# A nanobody against a putative 4-hydroxy-4-methyl-2-oxoglutarate aldolase

The target is a putative 4-hydroxy-4-methyl-2-oxoglutarate aldolase from Pseudomonadota.

Target sequence: MDKRMMNKTLTNIRRRLLALDTAAVSDALDSIYIAGGIPGIKPQVAGRKIAGPAFTVQYEAYEPEKNTFMNAGTYIDEVPEGAIIVVDNQGREDCTSWGNILTTKALQKKIAGTVIHGSARDIADIRNMNYPLFAANIFMVSGKNRARVRAVQCGLEISGVKIEPGDWIMGDDNGVVAIPRDRLMEVVLLAENVEKTEHQILGSINEGTRLEDARRTLGYAAPWGLKG

Starting nanobody, numbered sequentially along the chain: EVQLVESGGGLVQPGGSLRLSCAASGYTSSILAVGWYRQAPGKGREFVAAIIALVELDYADSVKGRFTISRDNSKNTVYLQMNSLRAEDTAVYYCAAERFTRGLTAYWGQGTQVTVSS

This is the structural model for those sequences.
């Protein structure tokens, strides 16, 4: 199968999202009544921006009575290049689901980044490796014998935001936003228009125009969904 | 579920022109790219031209300057205008569309024959 068209499609979309920020994408999602911003997940490596399709991982609590060891993280061998790993460990603060071993493997596989609804460890090493990690918390306690992978490539719900496998994830210093895969191109186009309008408003302000007047002239005064 | 129907193929003399059409139906609002591939007898399917992410045009080197891809948003239709046709352009031409599911998935039409012959 000739991959030329597929490669260019992914490259184009990733490039366009990376030229935007999560604020513009969030405004685009608001204009079509989608809540995509994921509360409580923060960038752990400053200045990194990511965009890519979600590879979802659902954890569950595990308290082994027979002392069985389970090799957490082997799912990473199946994660494609350019994907963003999205882990739901139910926001747990008492153990971790990501560390420097998984980070090293993710870098080798050219995974675009990782989003943890829960905790990660080894933050100094991860920052030195400059891997784009987003997490709710940083902690030191291993997930071994405390949590296990229940499923991969399944639907997640994180802080009220539904994430399906293949939904696109964007992250920057503001945090993380999820884009439904079926609305991906629509959201990209809307977000590019949001950015264009904001640039025009800033240009008018820099030339001495009052904020009120710049917004009225450029159509910003009647936000979507409010009927102004 | 995206369905693609090609039309416009036929027999044409060298130097002539044809316009292929690809009409898309089904989940067309989620289509990320549409393009054309071709397959000559005994050869693999090769890339011809595409519209990527609604804006980026891409052409195989062998057709640059002779073929033009375009689309009509109101009709969910993509066109391939083929000018200055040569014998080596003889092939079955396939429309392809890409939709993102768990990964990028390609959908294919049935193909339309283009024959360039004296």
């Amino acid at each position: 199968m000739d991959k030329r068209m597929m490669n260019k499609t992914l490259t184009n979309i990733r490039r366009r999202l990376l030229a935007l920020d999560t604020a513009a994408v969030s405004d685009a999602l608001d204009s079509i009544y989608i809540a995509g911003g994921i509360p409580g997940i923060k960038p752990q490596v400053a200045g990194r921006k990511i965009a890519g399709p979600a590879f979802t991982v659902q954890y569950e609590a595990y308290e082994p009575e027979k002392n069985t060891f389970m090799n957490a993280g082997t799912y990473i061998d199946e994660v494609p290049e350019g994907a963003i790993i999205v882990v739901d460990n139910q926001g747990r603060e008492d153990c971790t689901s990501w560390g420097n071993i998984l980070t090293t493997k993710a870098l080798q596989k050219k995974i675009a980044g990782t989003v943890i609804h829960g905790s990660a460890r080894d933050i100094a090493d991860i920052r030195n490796m400059n891997y784009p990690l987003f997490a709710a918390n940083i902690f030191m306690v291993s997930g071994k014998n405390r949590a296990r992978v229940r499923a991969v490539q399944c639907g997640l719900e994180i802080s009220g935001v539904k994430i399906e496998p293949g939904d696109w994830i964007m992250g920057d210093d503001n945090g993380v936003v999820a884009i439904p895969r079926d609305r991906l191109m629509e959201v990209v186009l809307l977000a590019e228009n949001v950015e264009k309008t904001e640039h025009q408003i800033l240009g008018s302000i820099n030339e001495g125009t009052r904020l009120e007047d710049a917004r009225r002239t450029l159509g910003y005064a009647a936000p979507w969904g409010l009927k102004g | 579920e995206v369905q693609l129907v090609e039309s416009g193929g036929g027999l044409v003399q060298p130097g002539g022109s044809l316009r292929l059409s690809c009409a898309a139906s089904g989940y067309t609002s989620s289509i990320l790219a549409v393009g054309w591939y071709r397959q000559a007898p005994g050869k693999g399917r090769e890339f011809v031209a595409a519209i990527i992410a609604l804006v980026e045009l891409d052409y195989a080197d062998s057709v640059k300057g002779r073929f033009t891809i375009s689309r009509d948003n109101s009709k969910n239709t993509v066109y391939l205008q083929m000018n200055s046709l040569r014998a080596e352009d003889t092939a079955v031409y396939y429309c392809a569309a890409e939709r993102f599911t768990r990964g990028l998935t390609a959908y294919w039409g049935q193909g339309t024959q283009v024959t360039v012959s004296s």

All structures and outcomes here are computed predictions, and none has been measured.

## Hydrophobic contacts and their surroundings

The first round tests L54F in CDR2, which comes out behind in the prediction. The binder's Leu54 rests against the target's Met185, and phenylalanine keeps that contact while reaching Leu189. An aromatic ring would seem to suit these nonpolar helical residues, so the contacts do not explain the setback. The starting design remains the baseline.

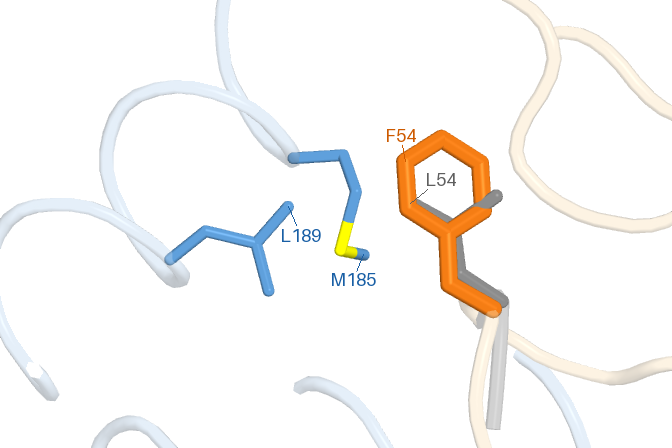
L54F beside target Met185 and Leu189, with the old side chain in gray, the new one in orange and the target's residues in blue. The close-ups each come from a single predicted structure, whose polar contacts are dashed; the text follows the consensus of the predictions, so the two can differ.

Round 2 combines A33G, F100D and T105I, and also falls behind. In CDR3, Phe100 lies against the target's Leu10, Pro53, Gly166 and Trp168, whereas aspartate only grazes Arg181. The other mutations alter marginal contacts. The binder's Thr101 gains a hydrogen bond to Trp168, but its Asp58 loses a salt bridge to target Lys8. Replacing a ring with a charge at a largely nonpolar patch is a plausible cost, though it is not tested alone.

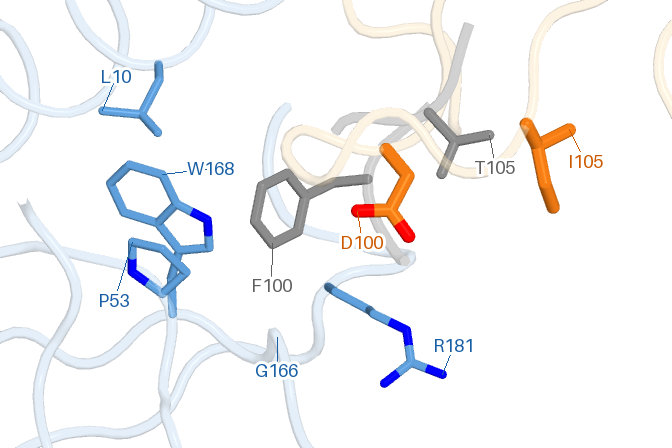
F100D and T105I, with target Leu10, Pro53, Gly166, Trp168 and Arg181.

With L32R, R99F and A106V, round 3 comes out far behind, and no reliable binding pose is predicted. In the baseline, Leu32 of CDR1 nestles against the target's Thr9, Ile13 and Met185, Arg99 forms a salt bridge with target Asp182, and Ala106 brushes target Met6. Putting charge into a hydrophobic contact and removing it from an ion pair could each be harmful.

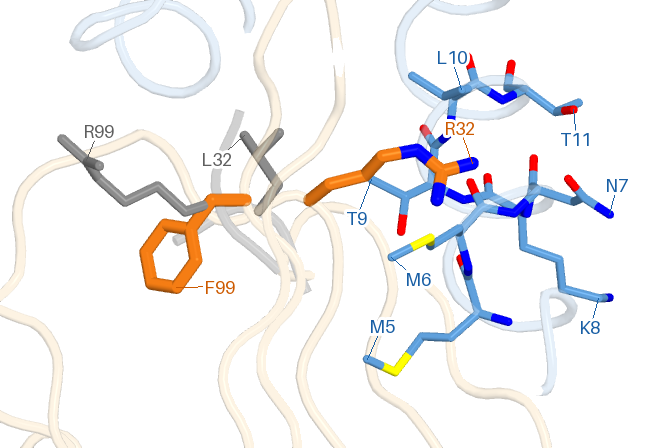
L32R and R99F laid onto the baseline's pose, with the target stretch from Met5 to Thr11.

A33V, F100L and L104R leave round 4 behind the baseline. The pose shifts, and Val33 meets the target's Met1 and Met5. Leu100 contacts Arg181 instead of the patch around Trp168, while Arg104 gives up the leucine's hold on target Met6, Thr9 and Leu10. The binder's Asp58 also loses its salt bridge to Arg4. Neither aspartate nor leucine has reproduced the contacts of Phe100, which suggests that size or ring shape matters there.

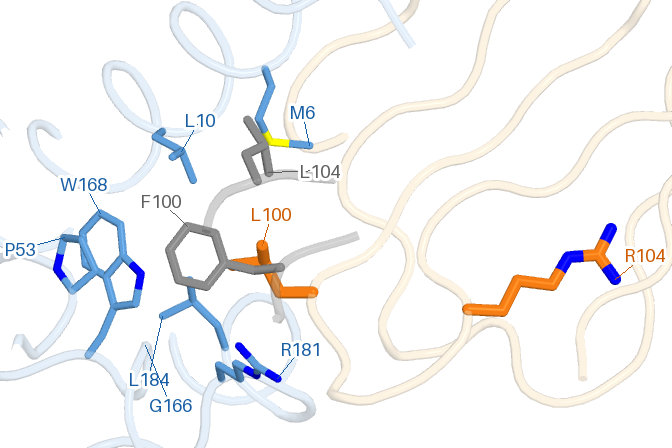
F100L and L104R, with target Met6, Leu10, Pro53, Trp168 and Arg181 among the residues drawn.

Round 5 introduces S30L, Y59E and A106M, and the prediction places it far behind, without a dependable pose. The binder's Ser30 sits against target Asp182, a poor partner for leucine, and the backbone of Tyr59 hydrogen-bonds to target Arg4. Glutamate could in principle keep that bond, and Ala106 has little contact to lose, so the cause remains unclear.

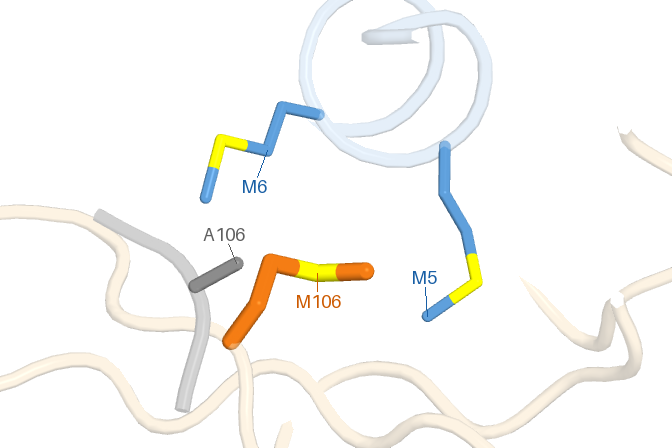
A106M near target Met5 and Met6.

E98H, alone in round 6, likewise comes out far behind and yields no trustworthy pose. The binder's Glu98 lies along the target's Met5 and Met6, hydrogen-bonding to the Met6 backbone and to Thr9. A rigid imidazole ring may fit poorly where a flexible side chain can follow the helix surface.

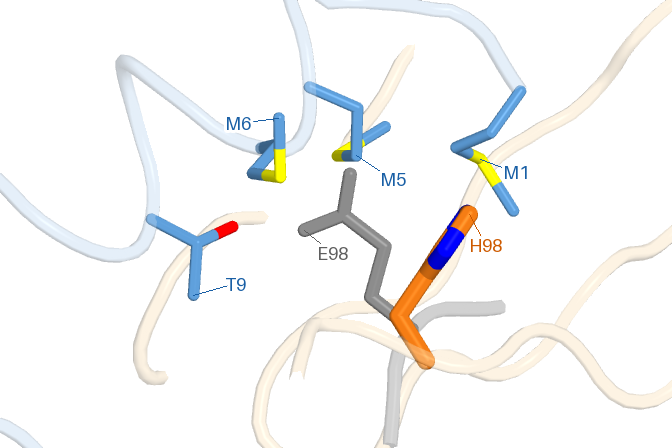
E98H with target Met1, Met5, Met6 and Thr9.

## CDR2 along the target's N-terminal helix

In round 7, V55I comes out about level with the baseline and is not retained. The binder's Val55 only skims target Asn12 and Arg16, and the longer isoleucine settles against Arg16. A little more contact at this peripheral position apparently counts for little.

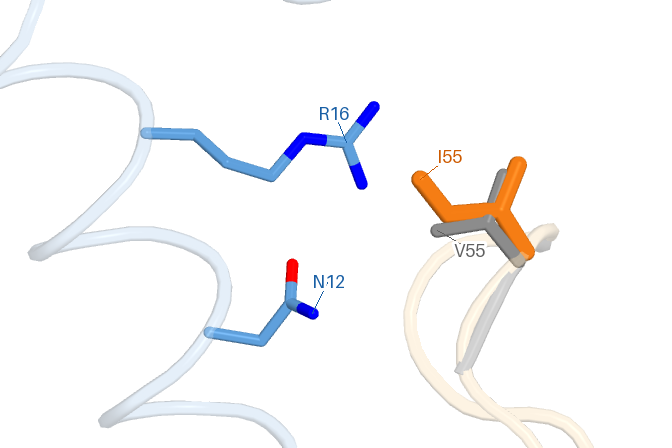
V55I beside target Asn12 and Arg16.

The combination of A50L, E56D and D58Q puts round 8 far behind, with no convincing pose. In the baseline, Ala50 touches target Met5, Glu56 hydrogen-bonds to Asn12, and Asp58 forms salt bridges with Arg4 and Lys8. Leucine may crowd Met5, aspartate may be too short to reach Asn12, and neutral glutamine cannot form an ion pair. Their separate effects are unknown.

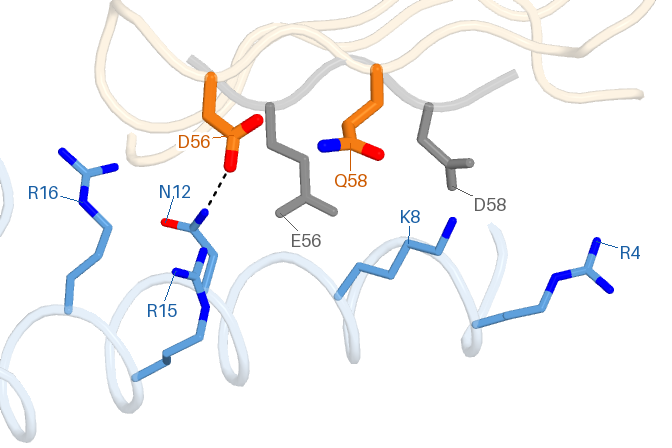
E56D and D58Q with target Arg4, Lys8, Asn12, Arg15 and Arg16.

Round 9 tries I52V, which finishes roughly even in the prediction and leaves the baseline unchanged. Like isoleucine, valine contacts the target's Lys8, Thr9 and Asn12, but it no longer reaches Met5. The binder's Arg102 also loses touch with target Pro165. Both contacts appear dispensable here.

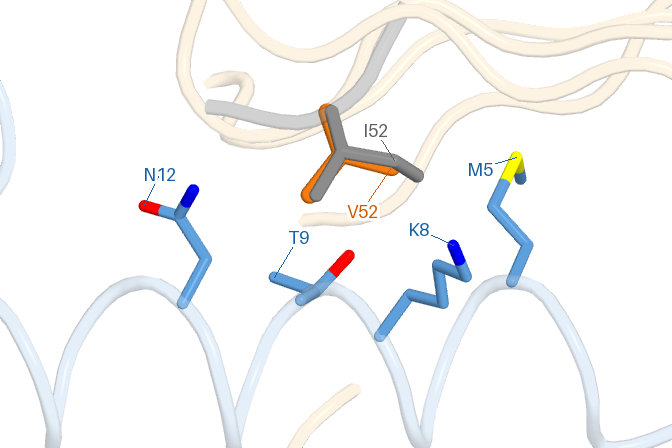
I52V against target Met5, Lys8, Thr9 and Asn12.

I52F, A97Y and R102L follow in round 10, which falls far behind and cannot be placed on the target with confidence. The binder's Ile52 is already close against the helix and Ala97 is near target Met5, so aromatic rings may crowd either site. Leucine at 102 also removes the side chain that hydrogen-bonds to the backbone of target Gln153.

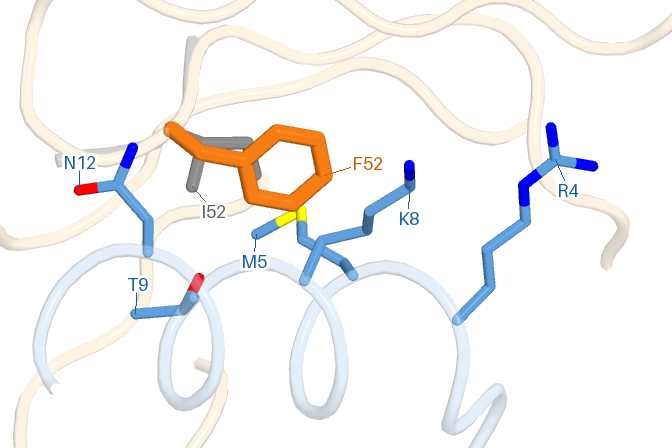
I52F with target Arg4, Met5, Lys8, Thr9 and Asn12.

## The loops at the N- and C-terminal helices

Round 11 makes L32Y, A53W and A106D, and comes out far behind, again lacking a credible pose. The binder's Leu32 and Ala53 both touch target Met185, and Ala53 also lies against Asn12 and hydrogen-bonds through its backbone to Arg16. This shared space may be too tight for tyrosine and tryptophan. A new charge near target Met6 could contribute as well.

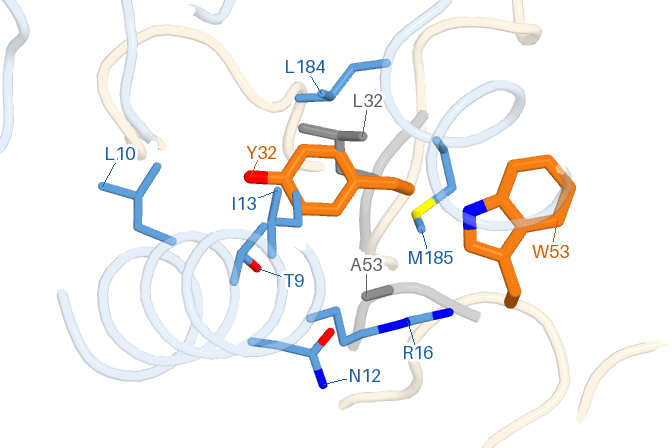
A53W and L32Y laid onto the baseline's pose, with target Thr9, Asn12, Ile13, Arg16 and Met185 among the residues drawn.

V34T, A53P and L54F together bring round 12 out ahead in the prediction, and all three enter the baseline. Thr34, like the valine before it, only brushes target Met5. The binder's new Pro53 fits against the target's Thr9, Ile13 and Met185, and its backbone hydrogen bond goes to Asn12 rather than Arg16. Phe54 now spreads across Ile13, Arg16, Met185, Val188 and Leu189. Elsewhere, the binder's Glu56 gains a salt bridge to Arg15, and Phe100 exchanges Gly166 for Arg181 and Leu184.

Since L54F alone fell behind, its effect seems to depend on context. Proline restricts the backbone and may present the ring more favorably to both helices, although a contribution from V34T cannot be excluded.

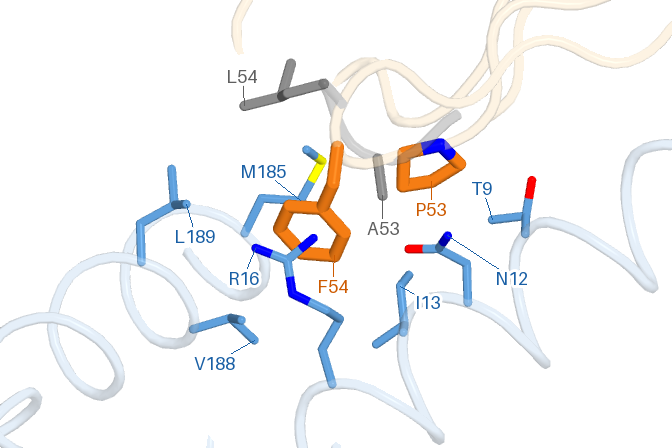
A53P and L54F with target Thr9, Asn12, Ile13, Arg16, Met185, Val188 and Leu189.

In round 13, I52L moves ahead of this new baseline and is carried forward. Isoleucine here contacts target Lys8 and Asn12, while leucine keeps only Lys8. The gains appear in the binder's framework, where Tyr37 hydrogen-bonds to the backbone of target Asp2, and Phe47 makes a backbone hydrogen bond to Asp2 and touches Met5. Moving the side-chain branch away from the backbone may let this face settle better against the target's N-terminus.

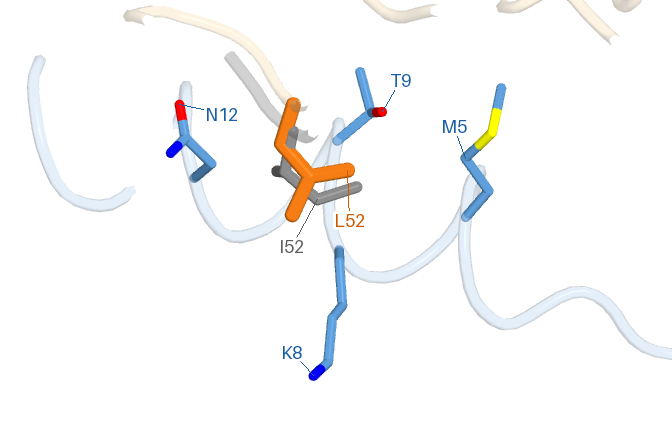
I52L with target Met5, Lys8, Thr9 and Asn12.

Round 14 applies F54E, D58K and L104Y, and drops far behind with no reliable pose. Glutamate replaces the ring that covers target Ile13, Met185, Val188 and Leu189. Lysine puts a positive charge opposite target Arg4 and Lys8, and tyrosine adds bulk against Met6, Thr9 and Leu10. Any of these could account for the result.

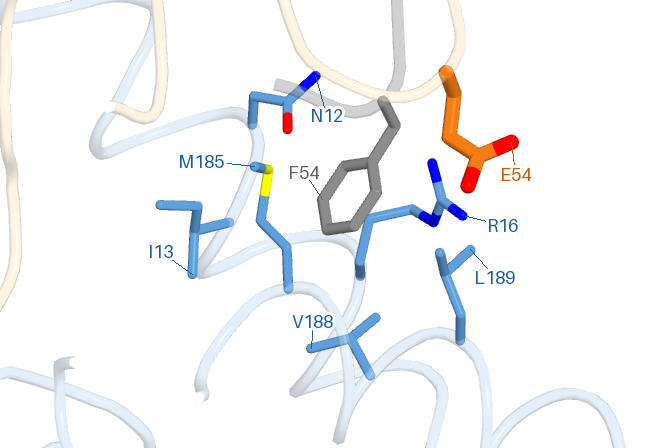
F54E laid onto the baseline's pose, with target Asn12, Ile13, Arg16, Met185, Val188 and Leu189.

With V55G, E98L and G103T, round 15 comes out ahead and becomes the baseline. Position 55 has no lasting target contact before or after, and Thr103 only grazes target Gln153. Leu98 gives up the glutamate's hydrogen bonds but lies against the target's Met5, Met6 and Thr9. The binder's Phe47 loses its contacts with Asp2 and Met5, and Phe54 no longer touches Asn12.

The hydrogen bonds of Glu98 are therefore dispensable in this design, so the result with histidine more likely reflects shape or polarity. Leucine suits the target's methionines, but the gain cannot be assigned to it alone.

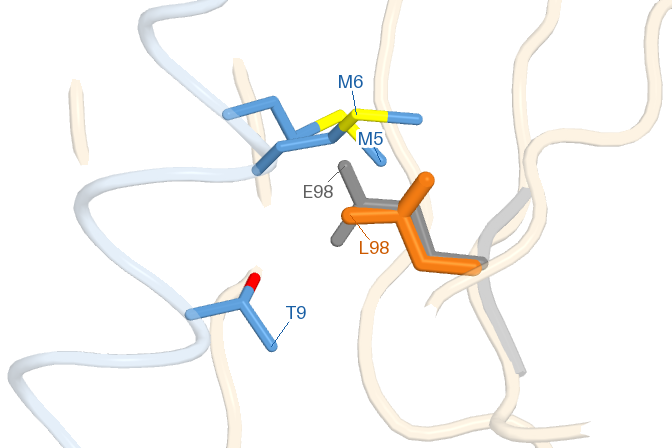
E98L against target Met5, Met6 and Thr9.

## What the target asks of a binder

The best design overall is that of round 15, carrying V34T, I52L, A53P, L54F, V55G, E98L and G103T. It comes out far ahead of the start in the prediction, and its interface is modelled with confidence.

Final sequence: EVQLVESGGGLVQPGGSLRLSCAASGYTSSILATGWYRQAPGKGREFVAAILPFGELDYADSVKGRFTISRDNSKNTVYLQMNSLRAEDTAVYYCAALRFTRTLTAYWGQGTQVTVSS

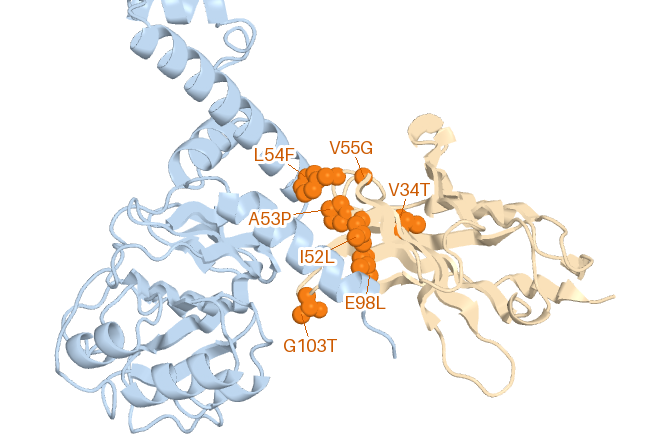
The final complex, with the target in pale blue, the binder in pale orange and the side chains that differ from the start as orange spheres.

The predictions favor nonpolar side chains fitted closely to the target's terminal helices. The binder's Leu32 and compact Pro53 share the surface formed by target Thr9, Ile13 and Met185, while Phe54 extends over Val188 and Leu189, an arrangement favored only alongside Pro53 and Thr34. Position 52 accepts aliphatic residues, with leucine preferred to isoleucine once those mutations are present. In CDR3, Leu98 and Leu104 cover the target's Met5, Met6, Thr9 and Leu10, and Phe100 supplies a ring for the patch around Trp168.

Polar partners border these contacts. The favored designs keep an acidic Asp58 opposite target Arg4 and Lys8, Glu56 near Asn12, and a basic Arg99 opposite Asp182, with framework Tyr37 and Phe47 against the target's N-terminus.

The predictions argue most directly against histidine at 98 and against L54F on its own. With less certainty, because the mutations came in groups, they disfavor charges at 32, 54, 100 and 104, loss of the charges at 58 and 99, and bulky replacements at 32, 50, 52, 53 and 97.